# Tuning an antibody against a Lactobacillus DUF1827 protein

The starting design is an antibody Fv that sits over residues in a short strand-loop-strand stretch of its target, a DUF1827 family protein from Lactobacillus.

Target: MKLTNLLQLINNLNQNINFFIRINDTRLPLSKITITNTECLIYPGKKALTKAQILSLIKNLHHKGISLKIVDKEKRIPIYGIQINLEKSIVTLV

Starting design: VH: EVQLVQSGAEVKKPGSSVKVSCKASGGTFSDYAVSWVRQAPGQGLEWMGVIVPKFDWTDYAQKFQGRVTITADESTSTAYMELSSLRSEDTAVYYCARSKEPLYTVYFAYWGQGTLVTVSS VL: NFMLTQPHSVSESPGKTVTISCTRSSGSIRSGYVQWYQQRPGSAPTTVIYRNNERPSGVPDRFSGSIDSSSNSASLTISGLKTEDEADYYCQSRDFGTDSQVFGGGTKLTVL

Computed backbone of the complex, before any changes:
Amino acid sequence: MKLTNLLQLINNLNQNINFFIRINDTRLPLSKITITNTECLIYPGKKALTKAQILSLIKNLHHKGISLKIVDKEKRIPIYGIQINLEKSIVTLV
Amino acid sequence: EVQLVQSGAEVKKPGSSVKVSCKASGGTFSDYAVSWVRQAPGQGLEWMGVIVPKFDWTDYAQKFQGRVTITADESTSTAYMELSSLRSEDTAVYYCARSKEPLYTVYFAYWGQGTLVTVSS
Amino acid sequence: NFMLTQPHSVSESPGKTVTISCTRSSGSIRSGYVQWYQQRPGSAPTTVIYRNNERPSGVPDRFSGSIDSSSNSASLTISGLKTEDEADYYCQSRDFGTDSQVFGGGTKLTVL
Repeated sequence: MKLTNLLQLINNLNQNINFFIRINDTRLPLSKITITNTECLIYPGKKALTKAQILSLIKNLHHKGISLKIVDKEKRIPIYGIQINLEKSIVTLV
Repeated sequence: EVQLVQSGAEVKKPGSSVKVSCKASGGTFSDYAVSWVRQAPGQGLEWMGVIVPKFDWTDYAQKFQGRVTITADESTSTAYMELSSLRSEDTAVYYCARSKEPLYTVYFAYWGQGTLVTVSS
Repeated sequence: NFMLTQPHSVSESPGKTVTISCTRSSGSIRSGYVQWYQQRPGSAPTTVIYRNNERPSGVPDRFSGSIDSSSNSASLTISGLKTEDEADYYCQSRDFGTDSQVFGGGTKLTVL
């Protein structure tokens, strides 16, 4: 999945919705984003970023067609889609 | 080999709270999910909630939402379950259970010995 | 939320085979992995099957697990029954898309 694909999928979601990532069977807060020339790297942590915070972090990025990867220690995990739970106001990247 | 050792049995009055501890030894602690499961006398197993200590991430069964708080102390490798506003229906053996692999919440390879909590008036 | 329904009790003779069912009330049984736990009286549960059909180290190969989509159920099968298999057995599942974990009501296995 590319960052542009994610942005299209979340376009109509509330700005305050919280983002999570799935590593193994566990849903963890999406807490940090790092941008390289070719990758948007996503890290777990203790506090979830909102849609608004994610959009703010990438607003000045020239090329959004970069790959989106979860980082778990030394591993880069591909992302294939999203799961939306409107009752909990969360999106989980899977 | 991982061991989970729980605090001793407790007798409580209705309306009070109980906090059960679960100390892990024999391995790493921080990125393993710890679940709490209870069993009333003569009844089945009931999942209460889970914590992943490294991320201070918790989730609770709907039935216990608002009454249960699960915490962990990484420095002592200990998880805690606190249940408030106790009723006689909360009389049960409380188990902690840990996954075999990091960041798995569902298969409980290791179980504590259980803690009997009796709520009587 | 969903429920997992098990028979209250089953019995069979030593050396025979028993199957314990676990039927999911809503949503697909394939929406999450199914685990099976054994509990003897006065003891904590132990895991005999995880991820539908995998055995932990030390669990005999006469324990097996399966999933049936058409009946929306999981099954624990114990072949070559021994008196030591007399225990309560619980199935458990969780949806991949949620963290809602559910135990079945439990099945008392008697080996006569």

HC and LC mark the antibody's heavy and light chains, and residues without either label belong to the target. Numbering is sequential along each chain.

CDR-H3 lies along target Ile23 to Leu28, with HC Leu103 against the two hydrophobic ends and HC Thr105 hydrogen-bonded to Asp25. From CDR-H2, HC Phe55 covers Leu28, Pro44 and Gly45, while HC Trp57 rests on Thr26, Arg27 and Pro29. Salt bridges join HC Asp31 to Lys73, LC Arg94 to Asp25, and LC Asp99 to Arg27.

Every structure and effect on binding here is a computational model's plausible guess, and none has been measured.

## Round 1: HC Val106Ser

HC Val106Ser is expected to help greatly. Valine only grazes target Asp25, whereas serine hydrogen-bonds to it through both backbone and side chain. A small hydroxyl probably suits this acidic neighbor well enough to outweigh a lost bond between LC Arg94 and the Asp25 backbone. The mutation is carried forward.

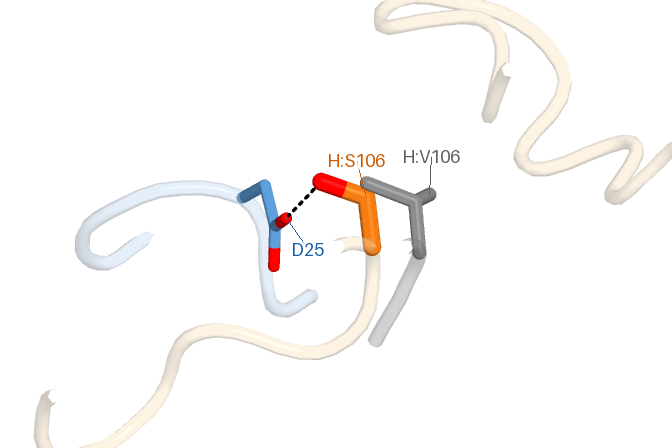
HC Val106Ser beside target Asp25, with the old side chain gray, the new one orange and the target blue. Throughout, dashed lines are the polar contacts of just the one model drawn; the text follows the consensus of the predictions, so the two can differ.

## Round 2: HC Val52Thr

HC Val52Thr is predicted to be harmful and is dropped. Valine brushes target Thr26, while threonine settles against Leu28. HC Trp57 meanwhile loses its packing on Arg27 and Leu28, so the new contact may displace a more valuable one.

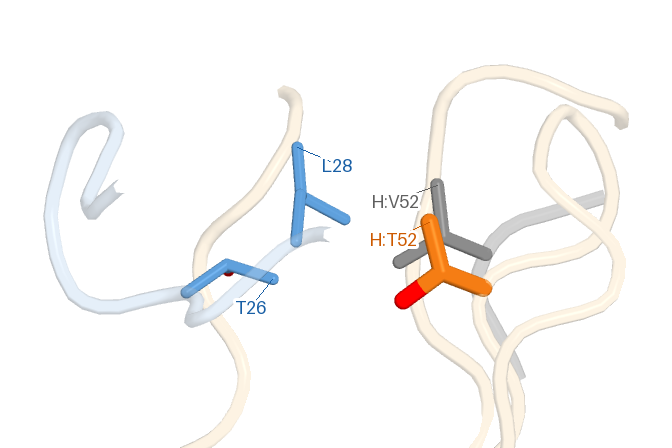
HC Val52Thr with target Thr26 and Leu28.

## Round 3: HC Trp57Glu and LC Gly97Thr

With HC Trp57Glu and LC Gly97Thr, predicted binding is reduced. In the best design so far, the tryptophan spans target Thr26 to Leu28 and hydrogen-bonds to the Arg27 backbone. Glutamate instead forms a salt bridge with Arg27 and touches Pro29. LC Thr97 loses glycine's backbone bond to Arg27. HC Asp59 gains salt bridges to Arg27 and Lys88 as HC Asp31 loses its own, and the new charge pairs apparently fall short.

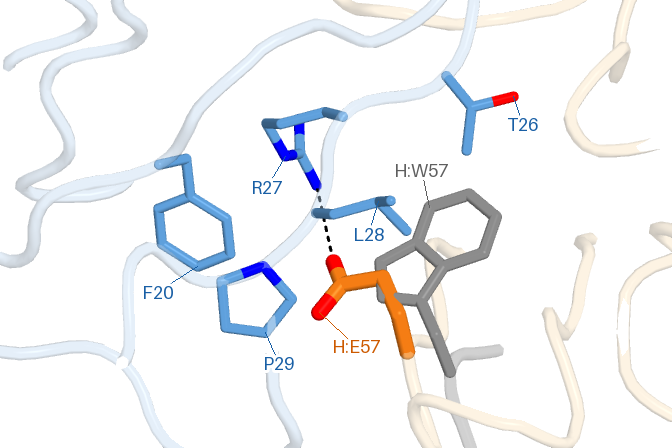
HC Trp57Glu with target Phe20 and Thr26 to Pro29.

## Round 4: HC Phe55Ile and HC Ser106Arg

The combination of HC Phe55Ile and HC Ser106Arg badly underperforms in silico. Isoleucine keeps target Leu28 and Gly45 but misses Pro44. Arginine still bonds to Asp25, though its side chain now engages that residue's backbone, and HC Trp57 lets go of Arg27. The missing ring, the added bulk or both could be responsible.

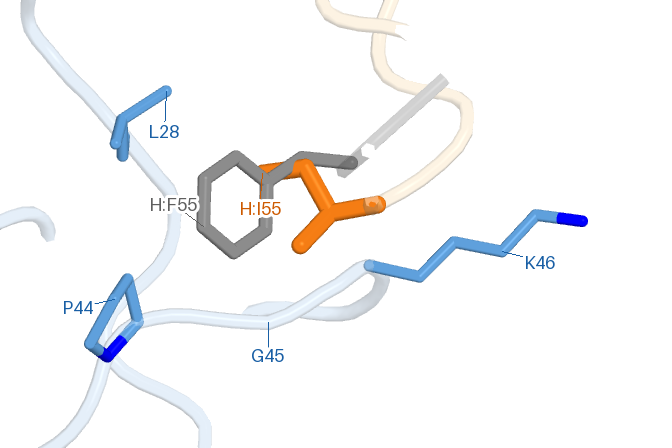
HC Phe55Ile with target Leu28, Pro44, Gly45 and Lys46.

## Round 5: HC Thr105Gly

HC Thr105Gly is expected to hurt. Glycine makes backbone bonds to target Asp25 and Thr26, but cannot replace threonine's side-chain bond to the first or its packing against the second. It may also leave the loop more flexible and costlier to fix in place.

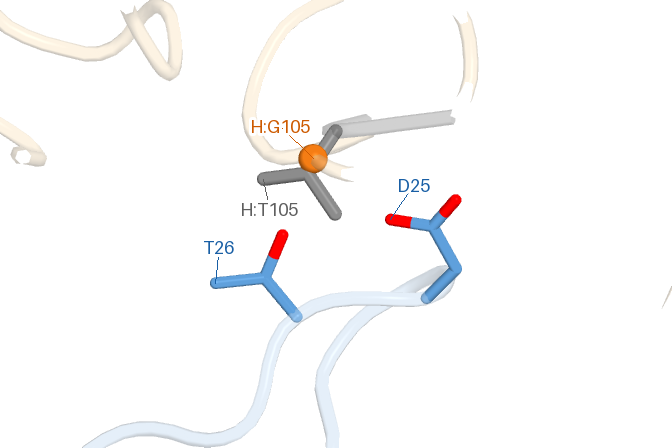
HC Thr105Gly with target Asp25 and Thr26.

## Round 6: HC Asp56Asn and HC Pro102Asn

Together, HC Asp56Asn and HC Pro102Asn are predicted to be very harmful. Beforehand, the aspartate skims target Lys46 and the proline's backbone bonds to Asn24. The mutant cannot be placed reliably on the target, so its contacts offer no explanation. Losing proline's rigidity is one possibility.

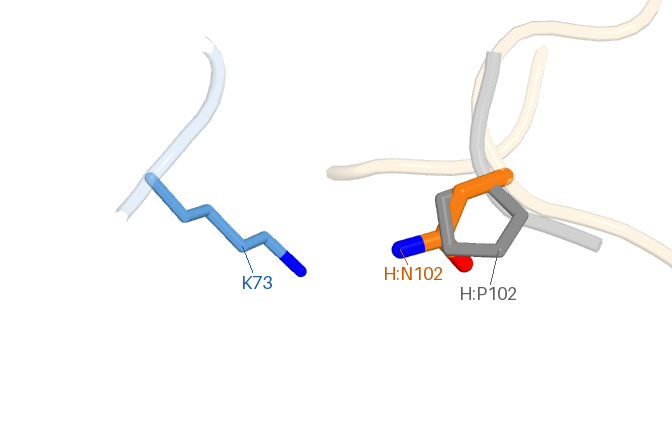
HC Pro102Asn with target Lys73.

## Round 7: HC Phe55Tyr and LC Phe96Val

Predicted binding is essentially unchanged by HC Phe55Tyr with LC Phe96Val. Tyrosine covers target Leu28, Pro44 and Gly45 just as phenylalanine does, suggesting that either ring fits. LC Val96 gives up a backbone bond to Arg22 for a faint touch. Neither mutation is kept.

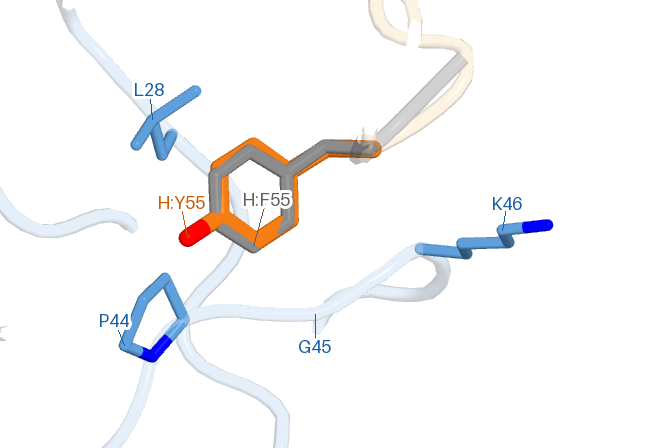
HC Phe55Tyr with target Leu28, Pro44, Gly45 and Lys46.

## Round 8: HC Asp31Gly and HC Thr105His

HC Asp31Gly plus HC Thr105His is expected to hurt severely. Glycine removes the salt bridge to target Lys73. Histidine lies against Asp25 and Thr26 and keeps the backbone bond to Asp25, but loses the side-chain one. Each mutation removes a polar contact, and their costs cannot be separated.

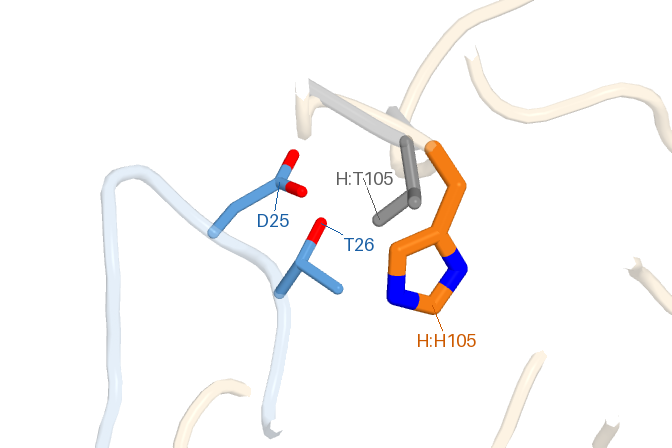
HC Thr105His with target Asp25 and Thr26.

## Round 9: HC Leu103Gln and HC Ser106Tyr

HC Leu103Gln and HC Ser106Tyr sharply reduce predicted binding. They replace the leucine nestled against target Ile23 and Leu28 and the serine bonded to Asp25. No trustworthy arrangement of the complex emerges, so poorer hydrophobic packing and crowding by tyrosine remain guesses.

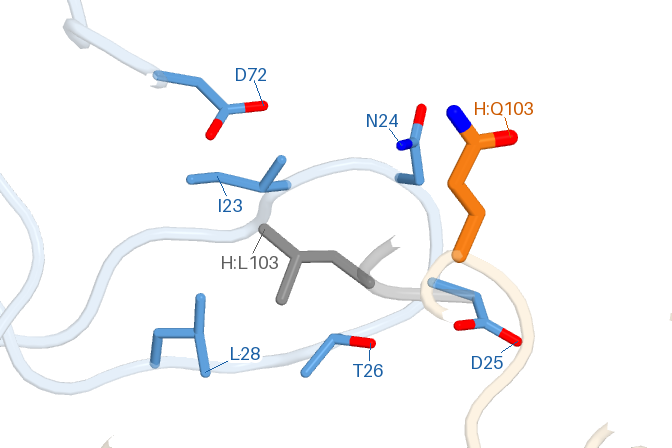
HC Leu103Gln with target Ile23 to Thr26, Leu28 and Asp72.

## Round 10: HC Trp57Glu

On its own, HC Trp57Glu is predicted to be very harmful. Glutamate again pairs with target Arg27 and touches Pro29, sacrificing the packing along Thr26 to Leu28 and the bond to the Arg27 backbone. This strand seems to prefer a broad ring to a matching charge. The loss is milder in round 3, so LC Gly97Thr may cushion it there.

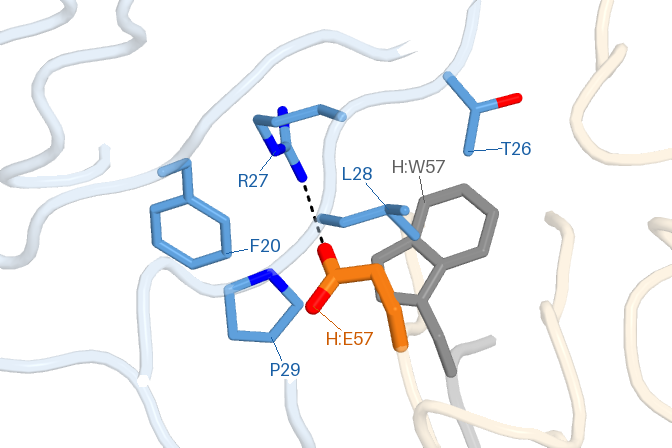
HC Trp57Glu with target Phe20 and Thr26 to Pro29.

## Round 11: HC Leu103Phe and LC Asp99Asn

The variant with HC Leu103Phe and LC Asp99Asn underperforms in silico. Phenylalanine keeps leucine's contacts and reaches target Asp72, though it has no charge to offer that acid. LC Asn99 loses the salt bridges that aspartate makes to Arg22 and Arg27, and HC Trp57 also slips off Arg27.

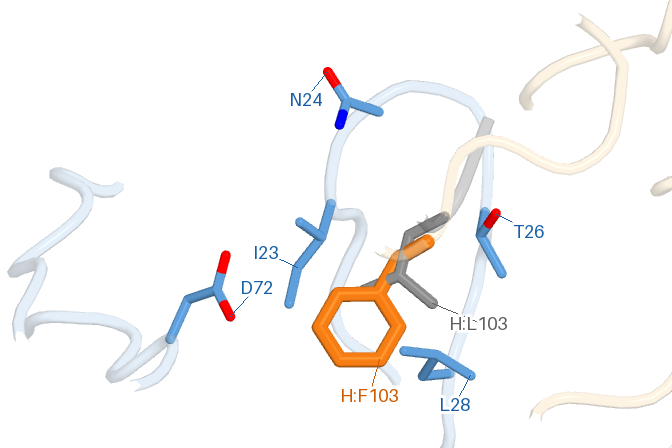
HC Leu103Phe with target Ile23, Asn24, Thr26, Leu28 and Asp72.

## Round 12: LC Asp99Asn

LC Asp99Asn alone is expected to hurt. The salt bridges to target Arg22 and Arg27 vanish, as does the hydrogen bond from HC Trp57. Asparagine is nearly the same shape as aspartate, so charge is probably what matters. This mutation could account for the loss in round 11.

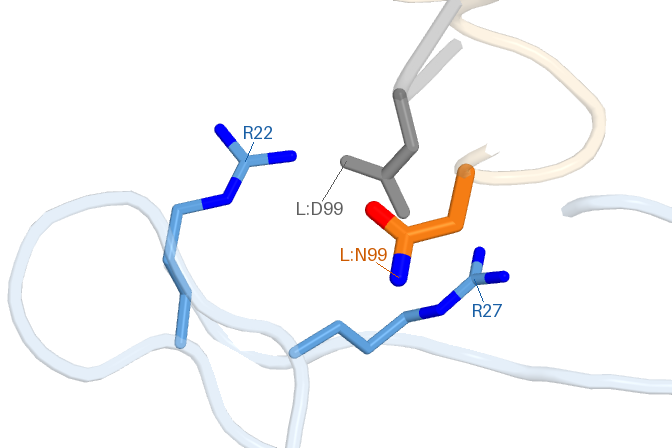
LC Asp99Asn with target Arg22 and Arg27.

## Round 13: HC Leu103Arg and LC Gly97Asn

With HC Leu103Arg and LC Gly97Asn, predicted binding is greatly improved. Arginine preserves the packing on target Ile23 and Leu28 and the backbone bond to Thr26, then adds a backbone bond to Asn24 and a salt bridge to Asp72. Its hydrocarbon stem seems to stand in for leucine while its charged tip reaches the acid.

LC Asn97 keeps the backbone bond to Arg27 and adds a hydrogen bond to Gln83. Nearby, HC Pro102 shifts from Asn24 to Lys73, and the HC Thr105 hydroxyl switches from Asp25 to Thr26. Either mutation may contribute, and both join HC Ser106 in the best design so far.

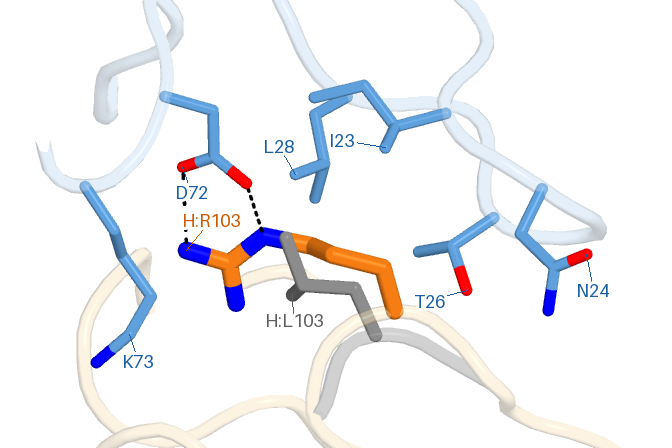
HC Leu103Arg with target Ile23, Asn24, Thr26, Leu28, Asp72 and Lys73.

## Round 14: HC Arg103Leu and LC Arg94His

HC Arg103Leu with LC Arg94His underperforms the best design so far in silico. Leucine still meets target Ile23 and Leu28 but cannot pair with Asp72. Histidine hardly reaches Asp25, where LC Arg94 packs and bonds to the backbone. Both losses plausibly count.

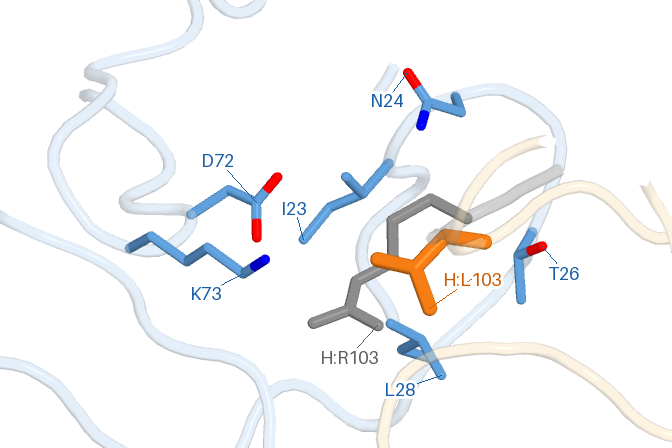
HC Arg103Leu with target Ile23, Asn24, Thr26, Leu28, Asp72 and Lys73.

## Round 15: HC Phe55Thr

HC Phe55Thr is predicted to be harmful. Threonine retains target Gly45 but loses Leu28 and Pro44. Given that tyrosine covers the whole patch and isoleucine only part, this surface appears to favor an aromatic ring.

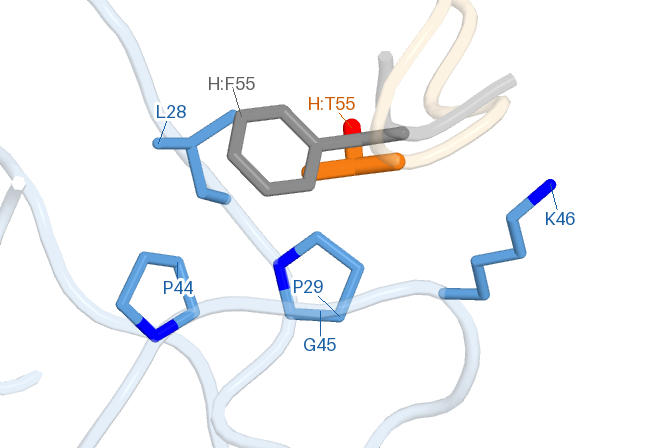
HC Phe55Thr with target Leu28, Pro29 and Pro44 to Lys46.

## Round 16: HC Arg103Val

Predicted binding falls steeply with HC Arg103Val. Valine lies against target Ile23, Thr26 and Leu28 and keeps the backbone bonds, yet the Asp72 salt bridge is gone and HC Pro102 leaves Lys73. As a single mutation, this is the clearest sign that arginine's reach and charge matter.

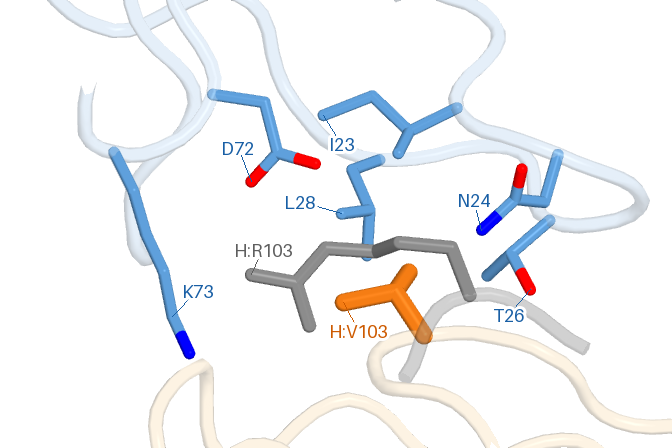
HC Arg103Val with target Ile23, Asn24, Thr26, Leu28, Asp72 and Lys73.

## Round 17: HC Arg103Leu and HC Tyr104Arg

HC Arg103Leu and HC Tyr104Arg together are expected to hurt. The pair moves the positive charge one place along the loop. HC Arg104 presses on target Asn24 and Asp25, which tyrosine only brushes, but does not restore the Asp72 salt bridge. The charge's exact position seems important.

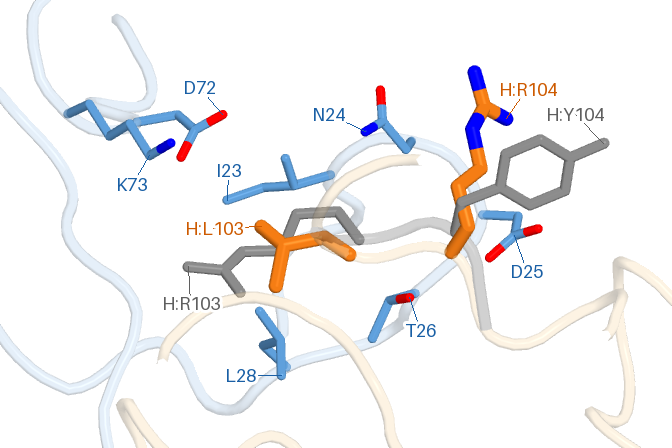
HC Arg103Leu and HC Tyr104Arg with target Ile23 to Thr26, Leu28, Asp72 and Lys73.

## Round 18: LC Phe96Glu

LC Phe96Glu reduces predicted binding. In the best design so far, phenylalanine rests on target Asn24 and Asp25 and makes a backbone bond to Arg27. Glutamate holds no stable contact, perhaps because Asp25 repels it. Valine's apparent tolerance in round 7 fits that reading, though the surrounding design differs there.

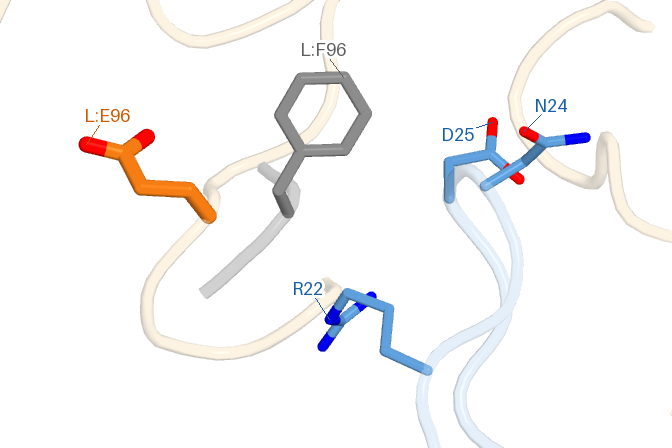
LC Phe96Glu with target Arg22, Asn24 and Asp25.

## The final design

The best design overall comes from round 13 and carries HC Val106Ser, HC Leu103Arg and LC Gly97Asn. It far outperforms the start in silico, and its interface is predicted with confidence.

Final design: VH: EVQLVQSGAEVKKPGSSVKVSCKASGGTFSDYAVSWVRQAPGQGLEWMGVIVPKFDWTDYAQKFQGRVTITADESTSTAYMELSSLRSEDTAVYYCARSKEPRYTSYFAYWGQGTLVTVSS VL: NFMLTQPHSVSESPGKTVTISCTRSSGSIRSGYVQWYQQRPGSAPTTVIYRNNERPSGVPDRFSGSIDSSSNSASLTISGLKTEDEADYYCQSRDFNTDSQVFGGGTKLTVL

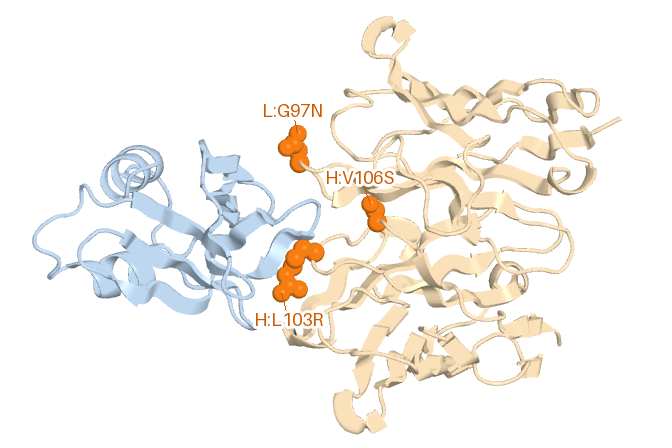
The final complex, with the target pale blue, the antibody pale orange and the mutated side chains as orange spheres.

## What this target wants

The predictions favor a CDR-H3 that follows the target's Ile23 to Leu28 stretch closely. HC position 103 does best with arginine, which can both pack there and reach Asp72. HC positions 105 and 106 favor small hydroxyl side chains that bond to Asp25 and Thr26.

Around that core, the models prefer tryptophan at HC 57 along the strand, an aromatic ring at HC 55 over Leu28, Pro44 and Gly45, and a negative charge at LC 99 facing Arg27. A nonpolar residue seems to suit LC 96. HC Asp31, HC Pro102, LC Arg94 and LC Asn97 also make contacts, but their individual worth is untested.

The predictions argue against trading the CDR-H2 rings for small or charged side chains, shortening HC 103, stripping HC 105 to glycine, neutralizing LC 99, or placing glutamate at LC 96 or threonine at HC 52. Bulky residues at HC 105 and 106 also look risky, although that evidence comes only from paired mutations.